Q: The target is a YARHG domain-containing protein from Ciceribacter: MLTIVVPLCAVTSEQVFAQDYDRMSCDELWYERNAIYAAKGYCFKTDRARSVFGRACFPPFGKLTRNETQRVNLIEQWERYYGCR

The starting nanobody, numbered sequentially along its chain, is: QVQLVESGGGLVQAGGSLRLSCAASGRTSSIDSMGWFRQAQGKEREFVATIVWSDGSTYYTNSVKGRFTISRDDATNTVYLQMNSLKPEDTAIYYCAADTDARRDYVVGPEFFDYWGQGTQVTVSS

A model of the two together, with the target as the first chain:
Amino acid sequence: MLTIVVPLCAVTSEQVFAQDYDRMSCDELWYERNAIYAAKGYCFKTDRARSVFGRACFPPFGKLTRNETQRVNLIEQWERYYGCR
Amino acid sequence: QVQLVESGGGLVQAGGSLRLSCAASGRTSSIDSMGWFRQAQGKEREFVATIVWSDGSTYYTNSVKGRFTISRDDATNTVYLQMNSLKPEDTAIYYCAADTDARRDYVVGPEFFDYWGQGTQVTVSS
């Protein structure tokens, strides 16, 4: 049995989220990925996304920064690893 | 597979109109959404308009709202872009694109559309 006391000291919120992704369910990973796009004006088509984020759809219409793209790619890797929908 | 064939591009004076057509063939039952993107010389490909196949929902980039209309003809699996009140800044190669992934939650971002036409040039002179 391993007890790890992890300090809350994170360099950036992105590093904290990256560590958290490997412990998230498929629904949590889906939410985290789409929340990034929602903040950037993503135009959602599925009923699931629209029910949570609305239609959104404003500039820059889902264009991500480099850091945001890296976060999305990491989340997608975990979604694939778990066999998410 | 899905094949997309565009038509209707050309040279038009500012204030004029054009109608682009995009005929889809192949496994068209797999199409979840379709749209138009454009790429001006020296710029990134950008979202213009999309239509969700299941419910007919439409989305437009801000600069074309009120001037452009996306529509579809289910019988021929064809999508149209009616472009009115054209401006020189609308000059670009216009691409038809199709998204065949029902799990994908979004309808913008050109890197996420699976199939693309060859593009048709639209040139708007002043």
């Amino acid at each position: 049995m391993l007890t790890i006391v992890v300090p809350l000291c994170a360099v950036t919120s992105e590093q904290v989220f990256a560590q958290d992704y490997d412990r998230m369910s498929c629904d949590e990973l889906w939410y985290e990925r789409n929340a990034i796009y929602a903040a950037k004006g993503y135009c959602f088509k599925t009923d699931r996304a629209r029910s949570v984020f609305g239609r959104a759809c404003f500039p820059p219409f889902g264009k991500l920064t480099r850091n945001e793209t890296q976060r999305v790619n990491l989340i997608e890797q975990w979604e694939r690893y778990y066999g998410c929908r | 597979q899905v094949q997309l064939v565009e038509s209707g591009g050309g040279l038009v004076q500012a204030g004029g109109s054009l109608r682009l057509s995009c005929a889809a063939s192949g496994r068209t039952s797999s199409i979840d959404s379709m749209g138009w993107f454009r790429q001006a010389q020296g710029k990134e490909r950008e979202f213009v308009a999309t239509i969700v196949w299941s419910d007919g929902s439409t989305y437009y980039t801000n600069s074309v709202k009120g001037r452009f209309t996306i529509s579809r003809d289910d019988a021929t699996n064809t999508v149209y872009l009616q472009m009115n009140s054209l401006k020189p800044e609308d000059t670009a190669i216009y691409y038809c694109a199709a998204d065949t992934d029902a799990r994908r939650d979004y309808v913008v971002g050109p890197e996420f559309f699976d199939y693309w036409g060859q593009g048709t040039q639209v040139t708007v002179s002043s």

A: All structures and binding effects here are computed predictions, not measurements.

Q: What does V108G/G109P do in the binder's CDR3?

A: It gives a better predicted binder, which becomes the running best. V108 rests against target Y42, C43 and F61, whereas glycine only grazes F61. Proline takes over the contacts with Y42 and F61, and may also stiffen the loop.

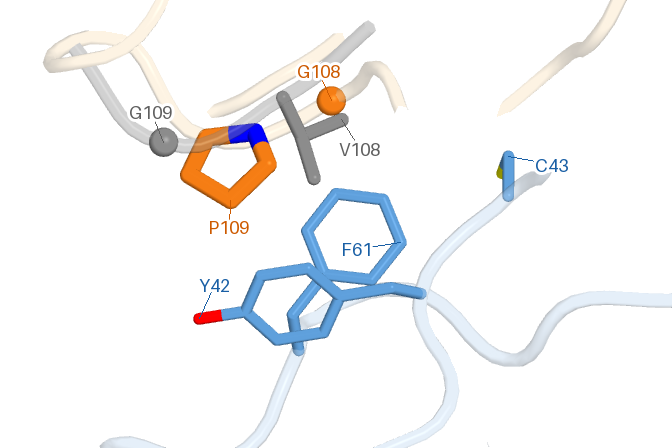
V108G/G109P is shown with old side chains gray, new ones orange, and target Y42, C43 and F61 blue. Here and below, any dashes link polar atoms that lie close in one sampled model; the text counts only contacts that most of the models share.

Q: And D55F/P109G, in CDR2 and CDR3?

A: Predicted binding is about the same, so the running best stays. Phenylalanine gives up a salt bridge to target R50 but removes a negative charge near target D47. Glycine loses most of proline's aromatic contact. A gain and a loss may be cancelling.

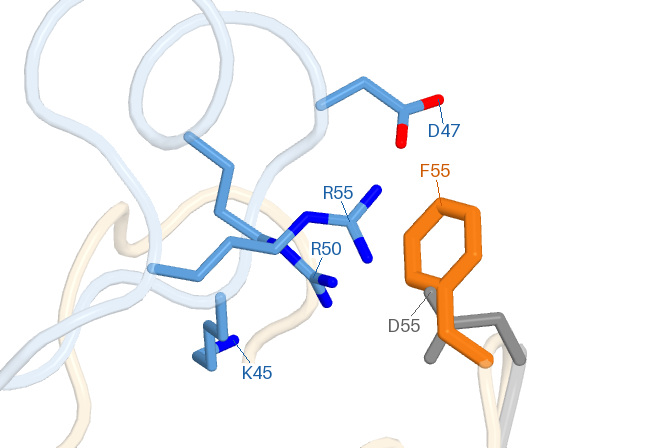
D55F is shown with target K45, D47, R50 and R55.

Q: What about Y59W/R104D, in the same two loops?

A: This is a far poorer predicted binder. Tryptophan still lies against target C43 and C57, but loses tyrosine's hydrogen bonds to target R50 and the F44 backbone. Binder positions 104 and 101 both lose their backbone hydrogen bonds to target K45.

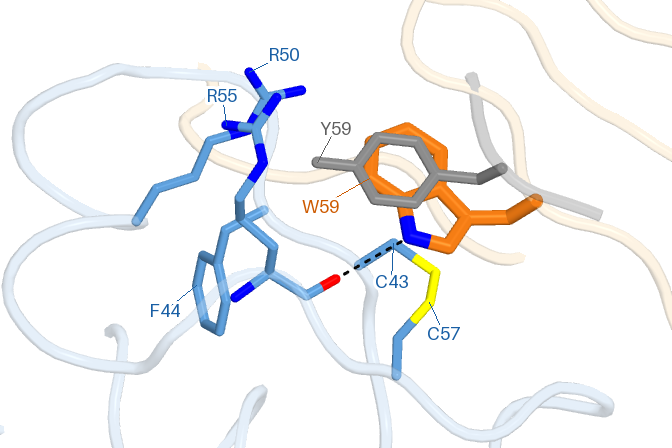
Y59W appears beside target C43, F44, R50 and C57.

Q: How does D55E/D99W fare?

A: It is predicted to destabilize the complex greatly, and no reliable binding pose emerges. Glutamate lengthens the CDR2 acid near target D47 and R50, while tryptophan replaces a CDR3 acid near target K45. Bulk may be unwelcome there, though no contacts confirm it.

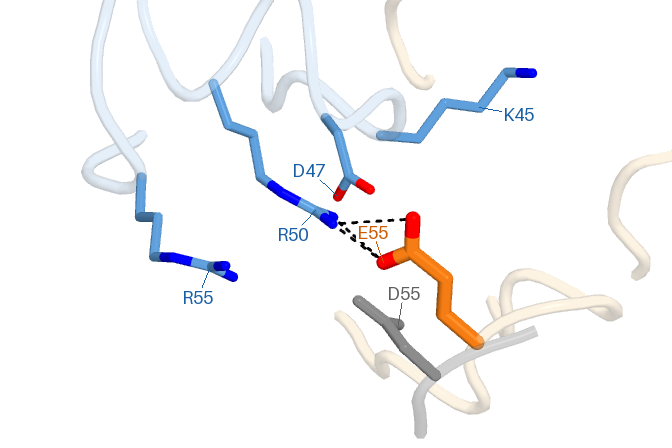
D55E is drawn with target D47, R50 and R55.

Q: What happens with D105W/P109V, both in CDR3?

A: The variant is a much poorer predicted binder, with no dependable placement. D105 hydrogen-bonds to target W30, N34 and T46 and forms a salt bridge with R33, a network that tryptophan probably cannot reproduce. The proline against target Y42 and F61 goes too.

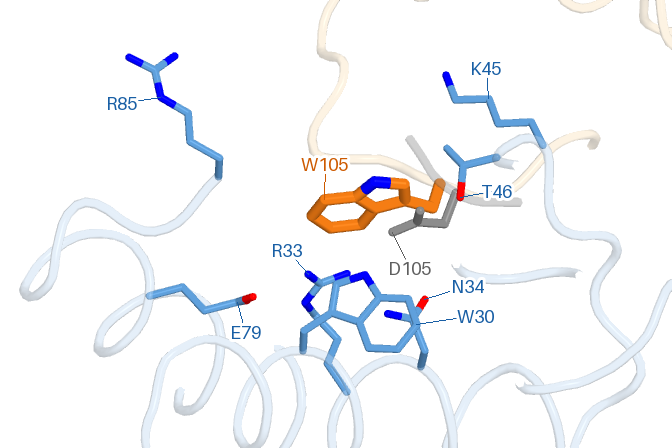
D105W is shown among target W30, R33, N34 and T46.

Q: And V52L/Y106I, in CDR2 and CDR3?

A: The pair is predicted to stabilize the complex and is carried forward. Both positions keep their target partners: K45 for leucine, and Y37, Y42 and F44 for isoleucine. Binder R104 now leans on K45, and binder D55 no longer sits close to target D47. Subtle repacking may explain the gain.

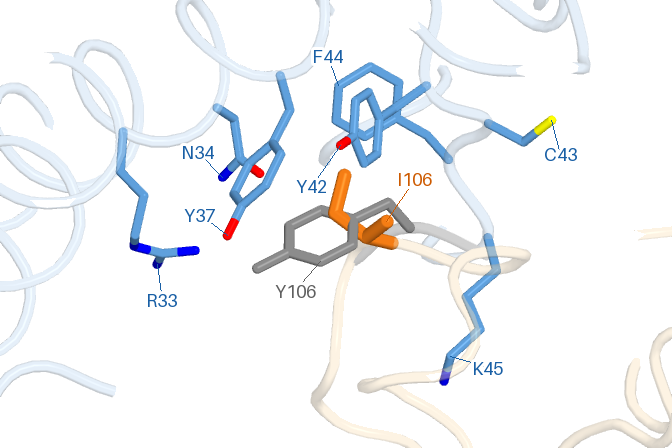
Y106I appears with target Y37, Y42 and F44.

Q: What does D99K/D105V do in CDR3?

A: It makes a far poorer predicted binder, whose pose is uncertain. Lysine puts a positive charge where D99 pairs with target K45, and valine cannot make the side-chain hydrogen bonds of D105. Either could be responsible.

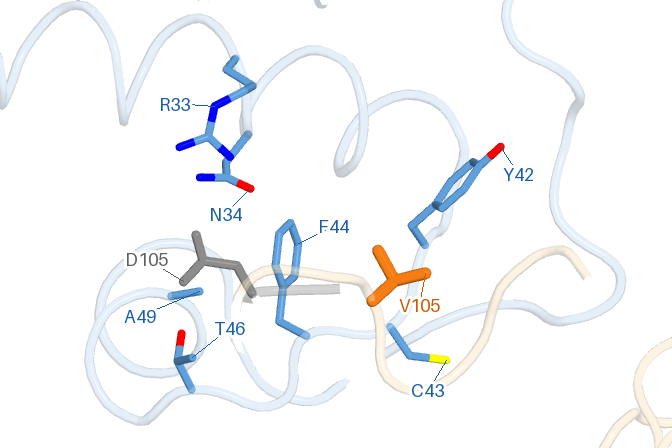
D105V, laid onto the earlier design's pose, is shown with target R33, N34 and T46.

Q: How about Y59L/R104W?

A: These changes are predicted to destabilize the complex. Leucine keeps contact with target C43 and C57 but has no hydroxyl for the F44 backbone. Tryptophan at 104 meets target E76 instead of K45, and binder E44 loses its salt bridge to target K63.

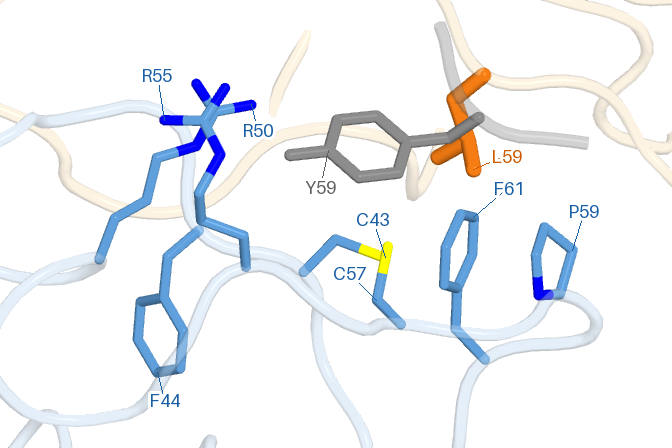
Y59L is drawn beside target C43, F44 and C57.

Q: What comes of D105S/G108R?

A: A much poorer predicted binder results, without a trustworthy pose. Serine is polar but lacks aspartate's charge and reach toward target R33 and N34. Arginine may crowd the place where glycine skims target F61.

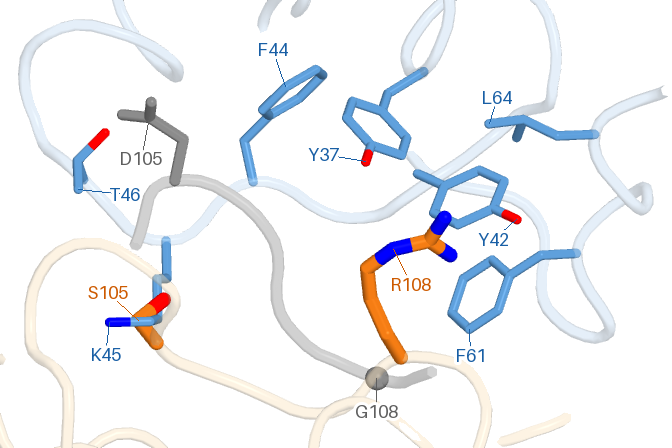
D105S/G108R, overlaid on the earlier design's pose, appears with target Y42, T46 and F61.

Q: And the CDR3 neighbours, I106V/V107N?

A: This is a better predicted binder and the new running best. Valine keeps target Y37, Y42 and F44 and adds C43. Asparagine stops packing against C43 but retains the backbone hydrogen bond to it and the contact with target K45. Binder Y59, T61 and F112 pick up target R55, P59 and Y42 respectively, so the benefit may be spread across the interface.

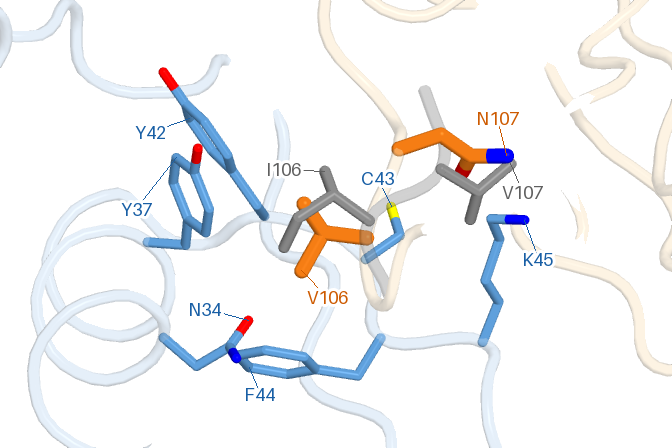
I106V/V107N is shown with target Y37, Y42, C43, F44 and K45.

Q: What is the effect of S57D/V106Y?

A: Together they are predicted to stabilize the complex, and both are kept. In CDR2, serine's hydrogen bonds to target R50 and R55 become salt bridges, as suits an acid between two arginines. Tyrosine returns to 106, lying against target Y37, Y42 and F44 and now hydrogen-bonding to Y37. Either change could supply the gain.

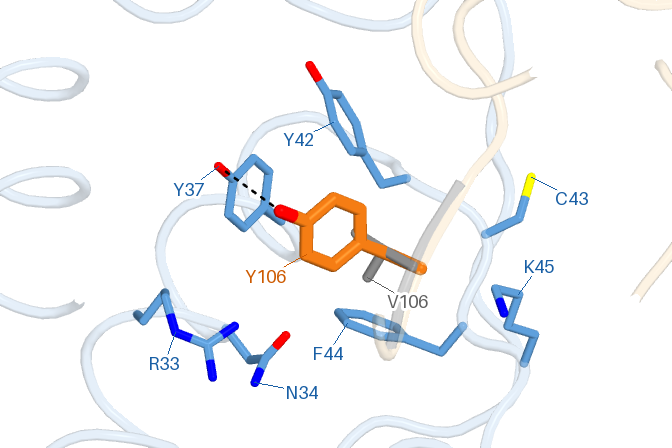
V106Y appears among target Y37, Y42 and F44.

Q: How does D99I/Y106W compare?

A: It is a far poorer predicted binder and cannot be placed with confidence. Isoleucine removes the charge that pairs with target K45. Tryptophan lacks tyrosine's hydroxyl and may be too large for the target's aromatic patch.

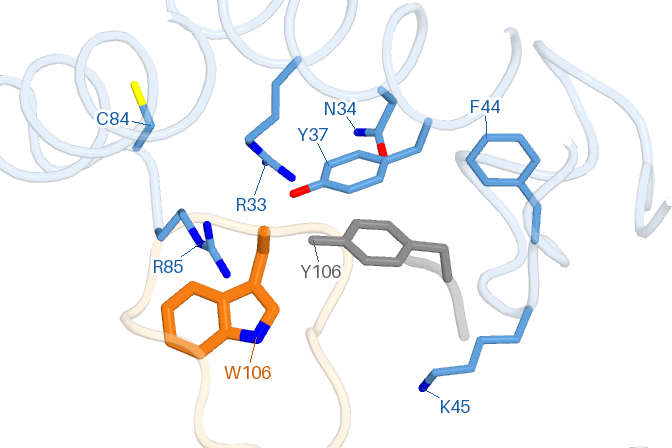
Y106W, laid onto the earlier design's pose, is drawn with target Y37, F44 and K45.

Q: What about Y106H/P109R?

A: The pair is predicted to destabilize the complex severely, leaving no credible pose. Both outgoing residues lie against target aromatics, sharing Y42. A smaller, more polar ring and a flexible cation probably cover that surface less well.

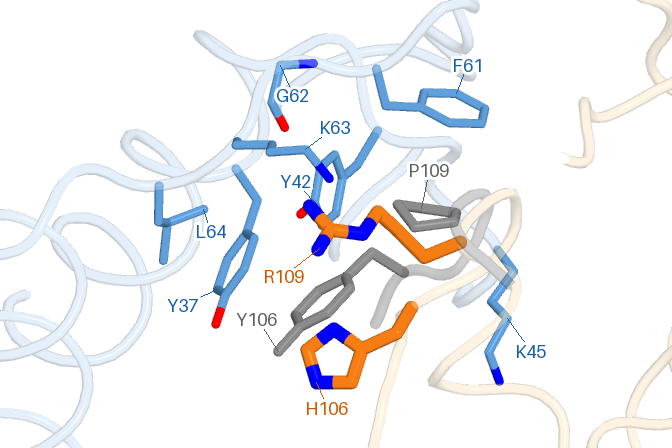
Y106H/P109R, overlaid on the earlier design's pose, is shown with target Y37, Y42 and F61.

Q: And D57S/P109G?

A: Restoring these starting residues gives a much poorer predicted binder. The salt bridges to target R50 and R55 revert to hydrogen bonds, and glycine only brushes target Y42 and F61. Binder framework residue F47 also loses target C43 and C57. Since P109G is tolerated alongside D55F, the proline's loss cannot simply take the blame.

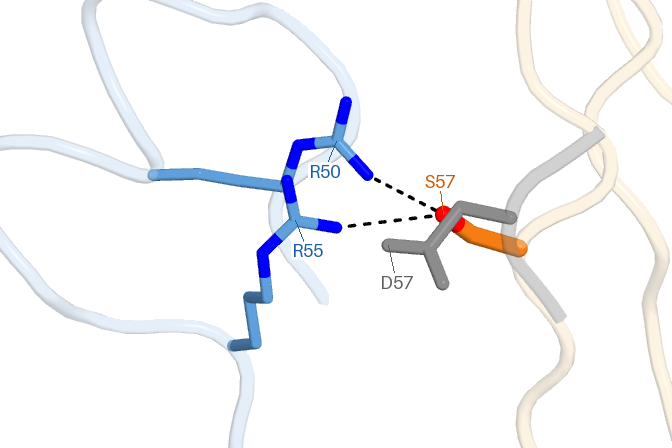
D57S appears with target R50 and R55.

Q: What does E111T/F112Y do, further along CDR3?

A: It is predicted to destabilize the complex strongly, with no reliable pose. E111 has no consistent target partner, and F112, which touches target Y42, gains only a hydroxyl. The contacts do not explain so large a loss.

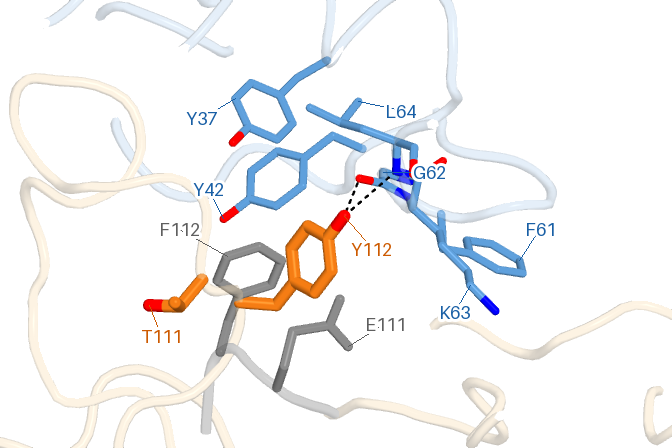
E111T/F112Y is drawn with target Y37, Y42 and F61.

Q: How does R104L/Y106F turn out?

A: This variant is a far poorer predicted binder. Position 104 loses its backbone hydrogen bond to target K45. Phenylalanine still meets target Y37 and Y42, but loses the hydrogen bond to Y37 and the contact with F44. New bonds from binder D55 and Y59 to target R55 apparently do not compensate.

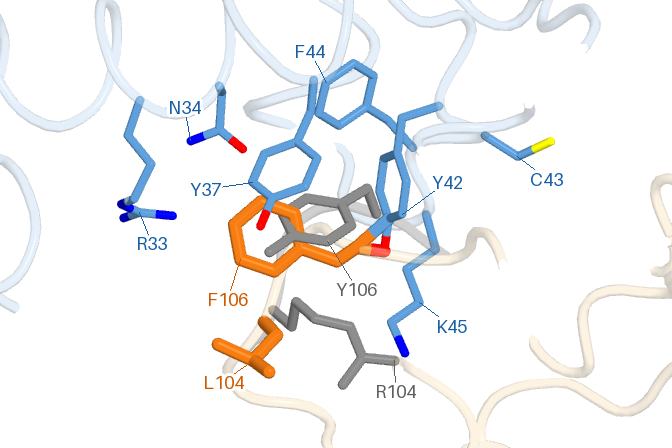
R104L/Y106F is shown with target Y37, Y42, F44 and K45.

Q: And P109I/F112L?

A: The changes are predicted to destabilize the complex greatly, and the pose is unresolved. Both replace rings that touch target Y42 with branched hydrophobic side chains, suggesting that shape or loop geometry matters beyond hydrophobicity.

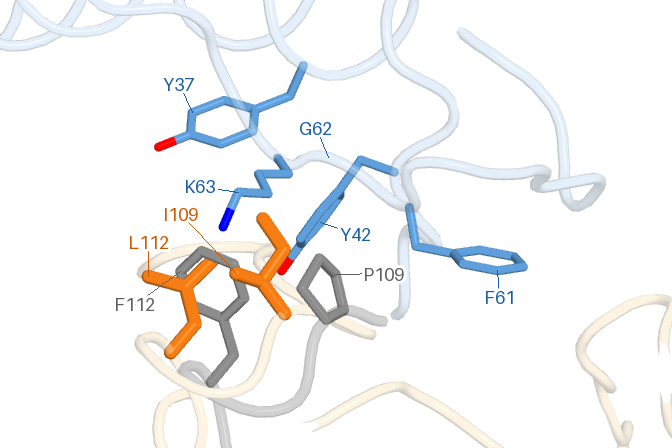
P109I/F112L appears beside target Y37, Y42 and F61.

Q: Which design is best overall?

A: The one carrying V52L/S57D/V107N/V108G/G109P, a far better predicted binder than the start, with a confidently modelled interface: QVQLVESGGGLVQAGGSLRLSCAASGRTSSIDSMGWFRQAQGKEREFVATILWSDGDTYYTNSVKGRFTISRDDATNTVYLQMNSLKPEDTAIYYCAADTDARRDYNGPPEFFDYWGQGTQVTVSS

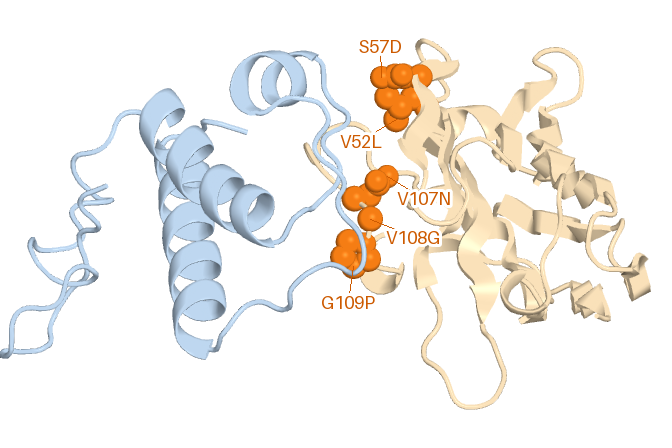
The whole complex shows the target pale blue and the binder pale orange, with side chains that differ from the start as orange spheres.

Q: What does this target want from a binder?

A: The predictions favor acids facing its basic residues: binder D32 and D99 at target K45, and binder D57 between target R50 and R55. They favor keeping binder D105, with its hydrogen bonds to target W30, N34 and T46, and the backbone bonds from binder 105 and 107 to target K45 and C43.

The target's aromatic surface of Y37, Y42, F44 and F61 appears well served by binder Y106, P109 and F112, with glycine at 108, although isoleucine and valine also work at 106. Binder F47 and Y59 cover target C43 and C57, with Y59 also bonding to the target backbone, while binder L52 and N107 rest against target K45.

The predictions disfavor variants that replace binder Y59, D99, R104, D105 or F112, or that put larger side chains at 108 or 109. Because the changes come in pairs, each of these single-position preferences is an inference.